# A nanobody against a cytochrome b5 heme-binding domain protein

The target is a eukaryotic cytochrome b5 heme-binding domain-containing protein: MSDKFQPKTAVQLDPPRDDPITIEELSKYDGEQSDKMYIAIKGTIFDVSHNIKAYGIGKGYHVLVGRDASRALGKSSLKPEDTDLAVSWDYSVLDERQLKVLDDWFTFFSNRYNIVGKVSNIPSTSSAAKN

The starting binder is a nanobody: QVQLVESGGGLVQAGGSLRLSCTASGRTDSINVMAWFRQAPGKERDRVSAILLFGDDTWYHDSVKGRFTISRDNAKNTVYLQMNSLKPEDTAVYYCAALLRPTLGRAEEYDYWGQGTQVTVSS

The predicted pose of the binder on its target:
């Protein structure tokens, strides 16, 4: 394992949860409809609520909140065509390099945020997206 | 694809300060990490500091913590290394490097490199 960025303070993580959460329900965890802010990556849902600086309303990465952001993170893109709720989950468009970037982001989030569920109704699963 | 241009090196007395700049051009939107490496004569290229552009997390080698500060200006695609309390052992060629992956990475994993800028600290 190569070196990785570490949080400035120690992070205490809860055991991962795998509660099923639909895309529709996930969209409610946006810091407005709920006090919580969630981001999913490859179907795994992370609680990013404590990082208001990055993800709060009006902040640069708020556009990723309430959805599976796999496309945007893999492409390193905050453009609407990569963050729109209808497409943001679909990382089948990523090439090999971009998939490594997505996996690196998954590891980054896993070291910093609690896993609180799984997206239950993605139109095709991440394994099926390789079709 | 991506070009990196360093500036700000030079000769300085021990205890002095220098500020290095690295400006990226080309297809910079895929860059996730910018880092400073240094290489002294006869030594390997060592990572000195790094910044994750998405989220602004930073990293410092223990030998420079408290003395060096990495920062960035996204509007100018520029990363800075402020080097204070310089010591003769900081003498090296300093390289800016860019990594497309959001990791610290070893030197051989970095995708793009600048030409280097000499920093010489006299006692």
């Amino acid at each position: 394992m190569s070196d990785k960025f570490q949080p400035k303070t120690a992070v205490q993580l809860d055991p991962p949860r795998d509660d099923p959460i639909t895309i529709e329900e996930l969209s409610k965890y946006d810091g407005e409809q709920s006090d919580k802010m969630y981001i999913a990556i490859k179907g795994t849902i992370f609680d990013v609520s404590h990082n208001i600086k990055a993800y709060g309303i009006g902040k640069g990465y708020h556009v990723l909140v309430g959805r599976d952001a796999s496309r945007a993170l893999g492409k390193s893109s905050l453009k609407p065509e990569d963050t729109d709720l209808a497409v943001s989950w679909d990382y089948s468009v990523l090439d090999e390099r971009q998939l490594k970037v997505l996996d690196d982001w998954f590891t980054f989030f896993s070291n910093r945020y609690n896993i609180v569920g799984k997206v239950s109704n993605i139109p095709s699963t991440s394994s099926a997206a390789k079709n | 694809q991506v070009q990196l241009v360093e500036s700000g090196g030079g000769l300085v007395q021990a205890g002095g300060s220098l500020r290095l700049s690295c400006t990226a051009s080309g297809r910079t939107d895929s860059i996730n990490v910018m880092a400073w490496f240094r290489q002294a004569p006869g030594k390997e290229r060592d990572r000195v500091s790094a910044i994750l552009l998405f989220g602004d997390d930073t990293w410092y080698h223990d030998s420079v913590k408290g003395r060096f500060t990495i920062s960035r200006d996204n509007a100018k695609n520029t990363v800075y290394l402020q080097m204070n309390s310089l010591k003769p052992e900081d003498t090296a060629v300093y390289y800016c490097a860019a990594l497309l992956r959001p990791t610290l990475g070893r030197a051989e994993e970095y995708d793009y490199w600048g030409q280097g800028t000499q920093v010489t600290v006299s006692s």

The site combines the target's N-terminal loop, including Asp3, Lys4 and Phe5, with a helix bearing Asp104, Trp105, Phe108 and Arg112. Target Tyr55, Tyr61 and Ser76 lie alongside. Numbering is sequential along each chain and follows no antibody scheme.

All structures and binding outcomes here come from computation, not measurement. Each step mutates the best design so far.

## 1. Asp29Ser + Leu104Ser

Binder Asp29, in CDR1, grazes target Ser76. Leu104, in CDR3, lies against target Asp3, Lys4 and Phe5, with a backbone hydrogen bond to Asp3. With serine at both positions, predicted binding goes down sharply.

Ser104 hydrogen-bonds to the target's Asp3 backbone but packs only against Phe5. The loss of nonpolar surface probably matters more than the peripheral change at 29. The starting design stays.

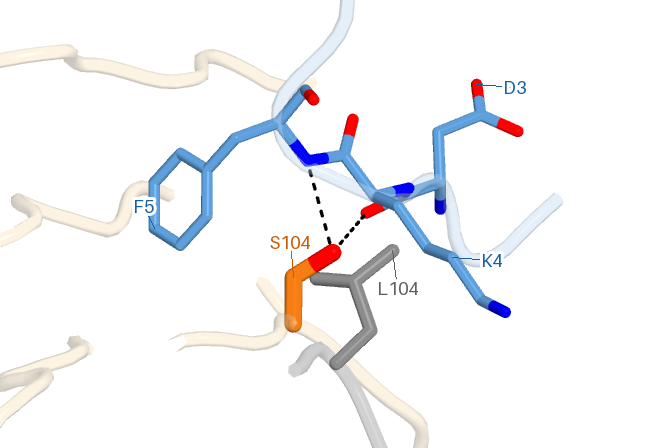
Leu104Ser beside target Asp3, Lys4 and Phe5, with the old side chain gray, the new one orange and target residues blue. Only one of the repeated predictions is pictured each time, with dashes for its possible hydrogen bonds; the text follows the consensus of the predictions, so the two can differ.

## 2. Asn32Thr + Phe54Trp + Pro102Leu

Asn32 in CDR1 hydrogen-bonds to target Ser76. Phe54 in CDR2 meets target Tyr61, Leu64 and Trp105, and Pro102 in CDR3 meets target Val101, Asp104 and Trp105. Per the model, these mutations probably lower affinity.

Trp54 adds target Leu73 and Leu78, and Leu102 reaches target Phe108, but Thr32 loses the hydrogen bond. Packing also lapses at binder Leu52, Trp59 and Leu100, perhaps offsetting the gains. None is kept.

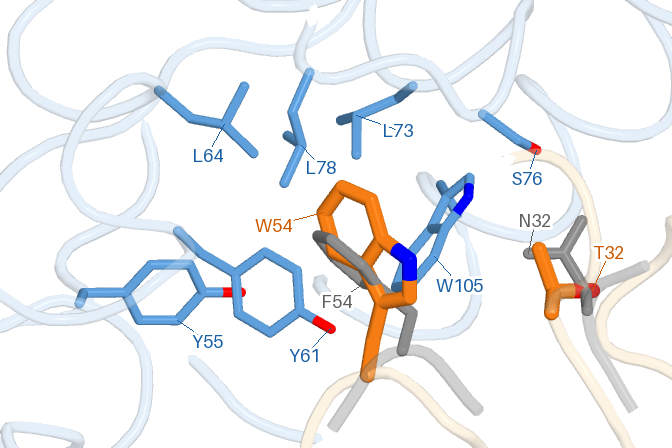
Phe54Trp and Asn32Thr near target Tyr61, Ser76 and Trp105.

## 3. Ala50Ile + Pro102His + Leu104Tyr

Ala50 in CDR2 touches target Phe5, while binder Pro102 rests on the helix and Leu104 on the N-terminal loop. All three are enlarged. What follows for predicted binding is severe impairment.

No reliable pose emerges, so contacts cannot explain the result, although crowding around target Phe5 is plausible. The starting design stands.

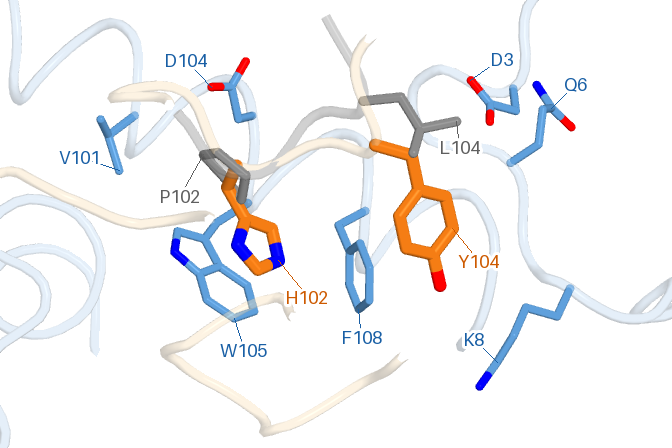
Pro102His and Leu104Tyr with target Asp3, Asp104, Trp105 and Phe108.

## 4. Asp56Gly + Pro102Met

Asp56 in CDR2 has no lasting contact, and binder Pro102 sits against target Val101, Asp104 and Trp105. Our model estimates that this pair boosts binding, and both mutations are carried forward.

Met102 trades target Val101 for Phe108, and its backbone hydrogen-bonds to target Asp104. Binder Phe54 gains target Ala54 and Phe108. Replacing proline frees a backbone NH, which may help. Yet leucine makes the same contacts in step 2, so methionine's flexibility or the accompanying mutations may decide the difference.

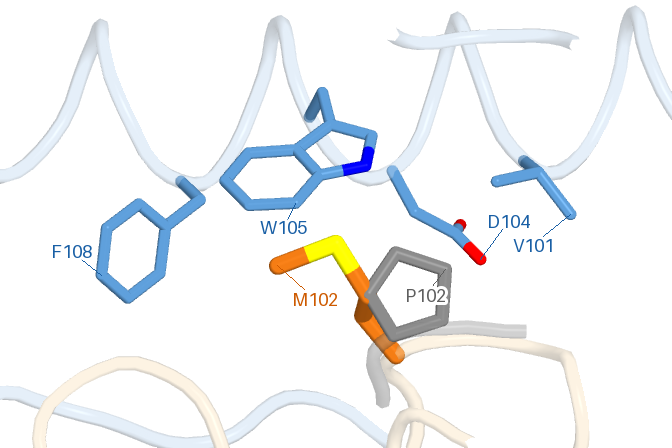
Pro102Met against target Val101, Asp104, Trp105 and Phe108.

## 5. Phe54Ile + Asp57Ser + Met102Tyr

Binder Phe54 now nestles among target Ala54, Tyr55, Tyr61, Trp105 and Phe108. Asp57 in CDR2 touches target Phe5 and forms a salt bridge with Arg112, while binder Met102 lies on the helix. The three mutations are evaluated for binding, and the computed call is strongly unfavorable.

The variant cannot be placed with confidence and is dropped. Removing both an aromatic ring and a paired charge may be responsible, as may the bulk of Tyr102.

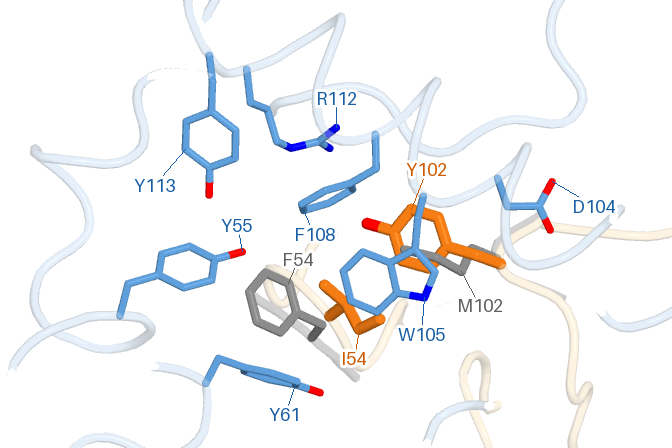
Phe54Ile and Met102Tyr, laid onto the earlier design's pose, near target Tyr61, Trp105 and Phe108.

## 6. Leu52Phe + Leu99Phe + Met102Pro

Leu52 in CDR2 contacts target Phe5 and Phe108, Leu99 in CDR3 has no steady partner, and binder Met102 contacts target Asp104, Trp105 and Phe108. With these mutations, predicted binding falls steeply.

Phe52 adds target Trp105 and Phe99 brushes target Arg97. Pro102 gives up target Phe108 and the hydrogen bond to Asp104, which fits a penalty for proline without isolating it. The step 4 design stays.

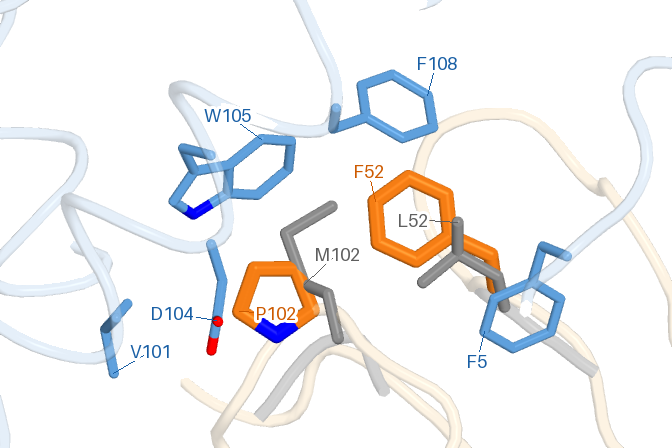
Met102Pro and Leu52Phe with target Phe5, Asp104, Trp105 and Phe108.

## 7. Leu52Gln + Phe54Trp

Binder Leu52 spans target Phe5 and Phe108, and binder Phe54 occupies the neighboring aromatic patch. Per the model, these mutations probably lower affinity greatly.

Gln52 retains only target Phe5. Trp54 gains target Leu64 and Leu73 but loses Ala54, Tyr55 and Phe108. A polar amide likely suits this greasy surface poorly, and the larger ring seems to sit differently. Neither is kept.

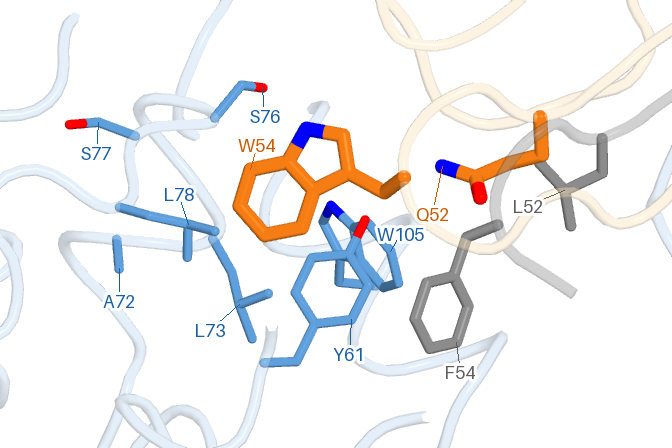
Phe54Trp and Leu52Gln near target Tyr61, Leu73 and Trp105.

## 8. Asp29Ser + Asp57Glu + Gly105Ala

Binder Asp29 skims target Ser76, binder Asp57 pairs with target Arg112, and Gly105 in CDR3 makes a backbone hydrogen bond to target Asp3. All three change, and what follows for predicted binding is enhancement. The set is carried forward.

Glu57 keeps the salt bridge and the contact with target Phe5, Ser29 remains marginal, and Ala105 has no steady contact. Glutamate's extra reach may ease the charge pairing, but the contacts offer no clear explanation.

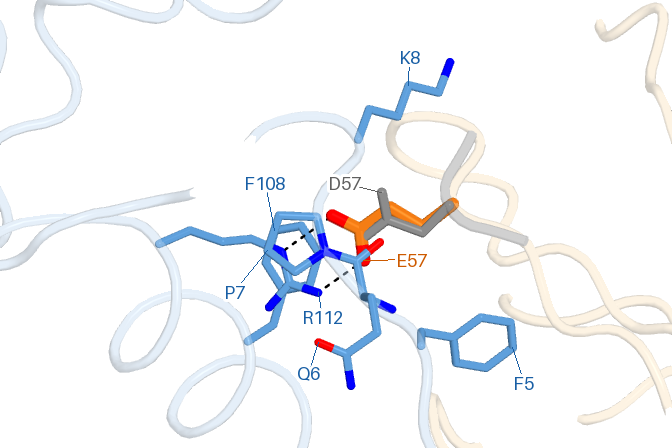
Asp57Glu beside target Phe5, Phe108 and Arg112.

## 9. Asn32Ser + Met102Phe

Binder Asn32 now lightly touches target Ser76, Val101 and Trp105, while binder Met102 lies against target Asp104, Trp105 and Phe108. Our model estimates that this pair greatly diminishes binding.

Phe102 keeps methionine's partners, but binder Ala50 loses target Phe5, and binder Phe54 trades target Ala54 and Phe108 for Ser76 and Leu78. The rigid ring may displace its neighbors, though Ser32 could contribute. Both mutations are discarded.

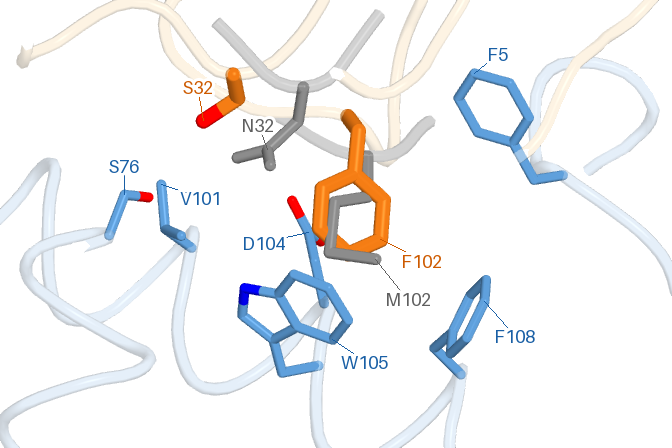
Met102Phe and Asn32Ser with target Ser76, Asp104, Trp105 and Phe108.

## 10. Val33Phe + Ile51Leu + Leu104Met

Val33 in CDR1 and Leu104 in CDR3 both press on target Phe5, which Ile51 in CDR2 only grazes. Evaluated together, the mutations receive a strongly unfavorable binding prediction.

There is no dependable pose to interpret. As in step 3, a larger residue beside target Phe5 may lack room. The step 8 design stays.

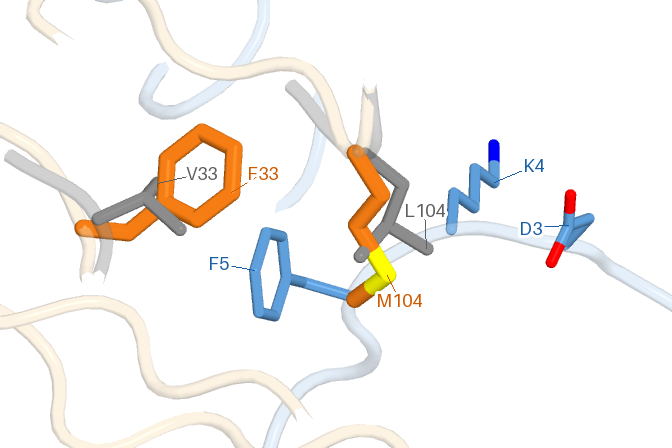
Leu104Met and Val33Phe, laid onto the earlier design's pose, beside target Asp3, Lys4 and Phe5.

## 11. Thr58Ala + Thr103Ile + Leu104Ile

Thr58 in CDR2 brushes target Phe5, and Thr103 in CDR3 brushes target Phe5 and Asp104. Binder Leu104 covers target Asp3, Lys4 and Phe5, by now without its backbone hydrogen bond. With these mutations, predicted binding goes up, and all three are kept.

Ile104 preserves the packing and restores the backbone bond to target Asp3, while Ala58 and Ile103 remain peripheral. Beta-branched isoleucine may favor an extended backbone suited to this pairing.

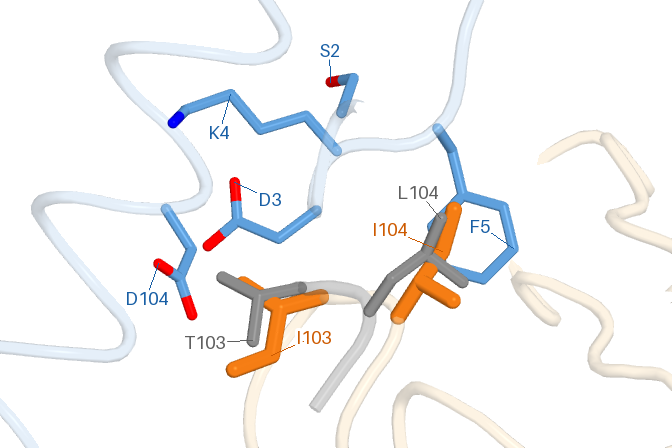
Leu104Ile and Thr103Ile near target Asp3, Lys4, Phe5 and Asp104.

## 12. Glu57Asp + Ile104Leu

Binder Glu57 contacts target Phe5 and Arg112, and binder Ile104 pairs with the target's Asp3 backbone. Per the model, returning both to their starting residues probably lowers affinity.

Asp57 keeps the salt bridge but shifts from target Phe5 to Gln6 and Pro7, and Leu104 loses the backbone bond. At least one of Glu57 and Ile104 therefore appears useful, and both stay.

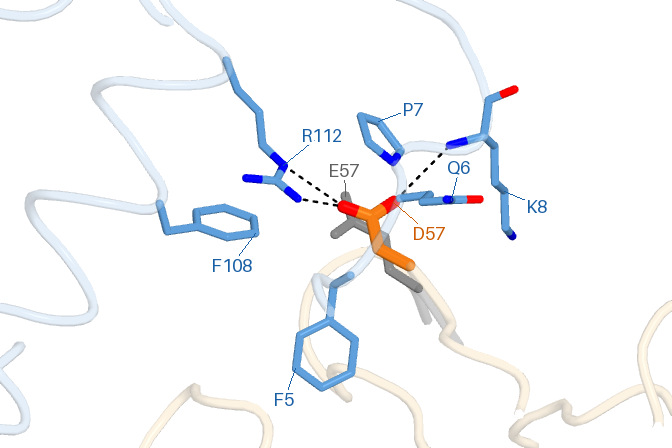
Glu57Asp with target Phe5, Gln6, Pro7 and Arg112.

## 13. Ser30Asp + Asn32Thr + Asp111Gly

Ser30 and Asn32 in CDR1 both skim target Ser76, and Asp111 in CDR3 forms a salt bridge with target Arg97. The predicted consequence of changing all three is a large impairment of binding.

The pose is uncertain, and the variant is set aside. Losing the charge that pairs with target Arg97 is one possible cause.

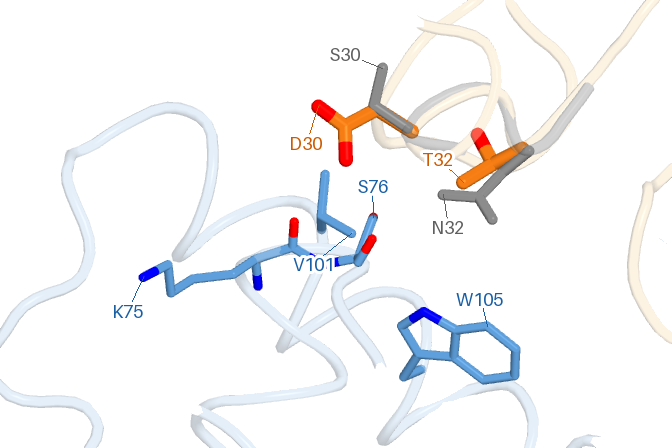
Asn32Thr and Ser30Asp, laid onto the earlier design's pose, near target Lys75, Ser76, Val101 and Trp105.

## 14. Ile51Pro + Leu52Asp + Phe54Arg

Binder Ile51 lies at the edge of target Phe5, while binder Leu52 and Phe54 cover the site's aromatic rings. Our model estimates that these CDR2 mutations sharply diminish binding.

No convincing pose is found. Burying charges on a nonpolar surface is probably costly, and proline may distort the strand. None is retained.

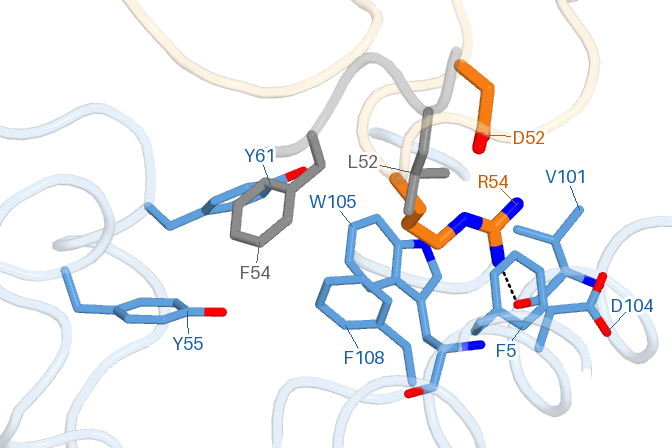
Phe54Arg and Leu52Asp with target Phe5, Tyr55, Tyr61, Trp105 and Phe108.

## 15. Ser29His + Phe54Ile + Ile103Phe

Binder Ser29 grazes target Ser76, and binder Ile103 grazes target Asp3, Phe5 and Asp104. Binder Phe54 fills the aromatic patch. For these mutations, the computed call on binding is strongly unfavorable.

His29 and Phe103 remain marginal, whereas Ile54 holds only target Tyr61 and Trp105. The smaller, branched side chain probably cannot span the patch as a flat ring does. The set is dropped.

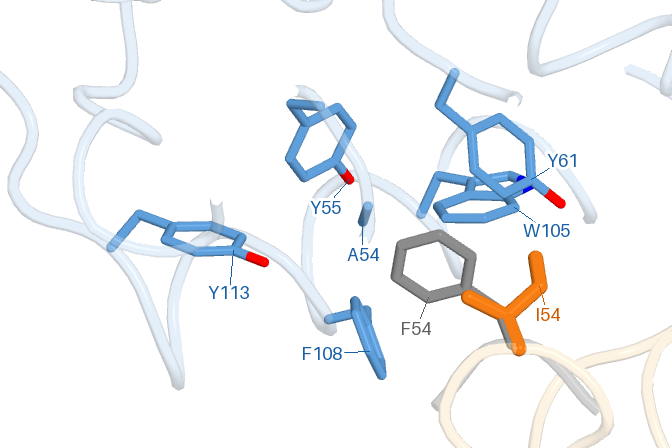
Phe54Ile among target Ala54, Tyr55, Tyr61, Trp105 and Phe108.

## The final design and what the target asks for

The best design overall comes from step 11 and carries Asp29Ser + Asp56Gly + Asp57Glu + Thr58Ala + Pro102Met + Thr103Ile + Leu104Ile + Gly105Ala. It is predicted to bind far better than the start, with a confidently modelled interface.

Its sequence is: QVQLVESGGGLVQAGGSLRLSCTASGRTSSINVMAWFRQAPGKERDRVSAILLFGGEAWYHDSVKGRFTISRDNAKNTVYLQMNSLKPEDTAVYYCAALLRMIIARAEEYDYWGQGTQVTVSS

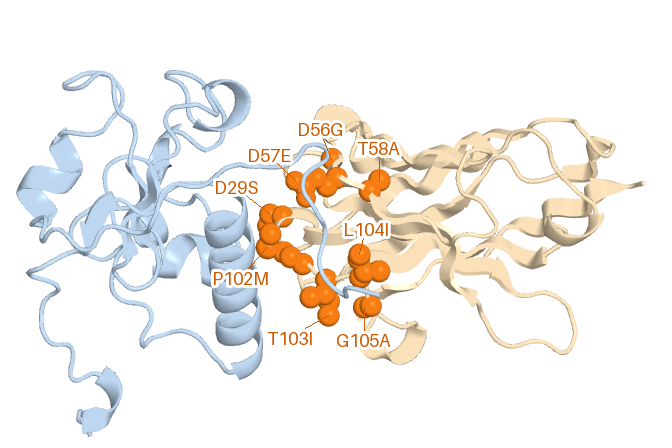
The final complex, with the target pale blue, the binder pale orange and side chains that differ from the start as orange spheres.

The predictions favor a closely fitted nonpolar center. Compact binder residues Val33 and Ala50 join Leu52 around target Phe5, and binder Phe54 spans target Tyr55, Tyr61, Trp105 and Phe108. In CDR3, flexible Met102 covers the helix and Ile104 lies along the N-terminal loop, each adding a backbone hydrogen bond. Complementary charges surround this center: binder Glu57, Arg101 and Asp111 pair with target Arg112, Asp104 and Arg97, respectively.

The predictions disfavor variants with extra bulk at binder positions 33 or 50, polar or aromatic residues at 52, replacements for Phe54, rings at 102, serine at 104, or no acid at 57 or 111. Because mutations always come in groups, each preference is an inference from combinations.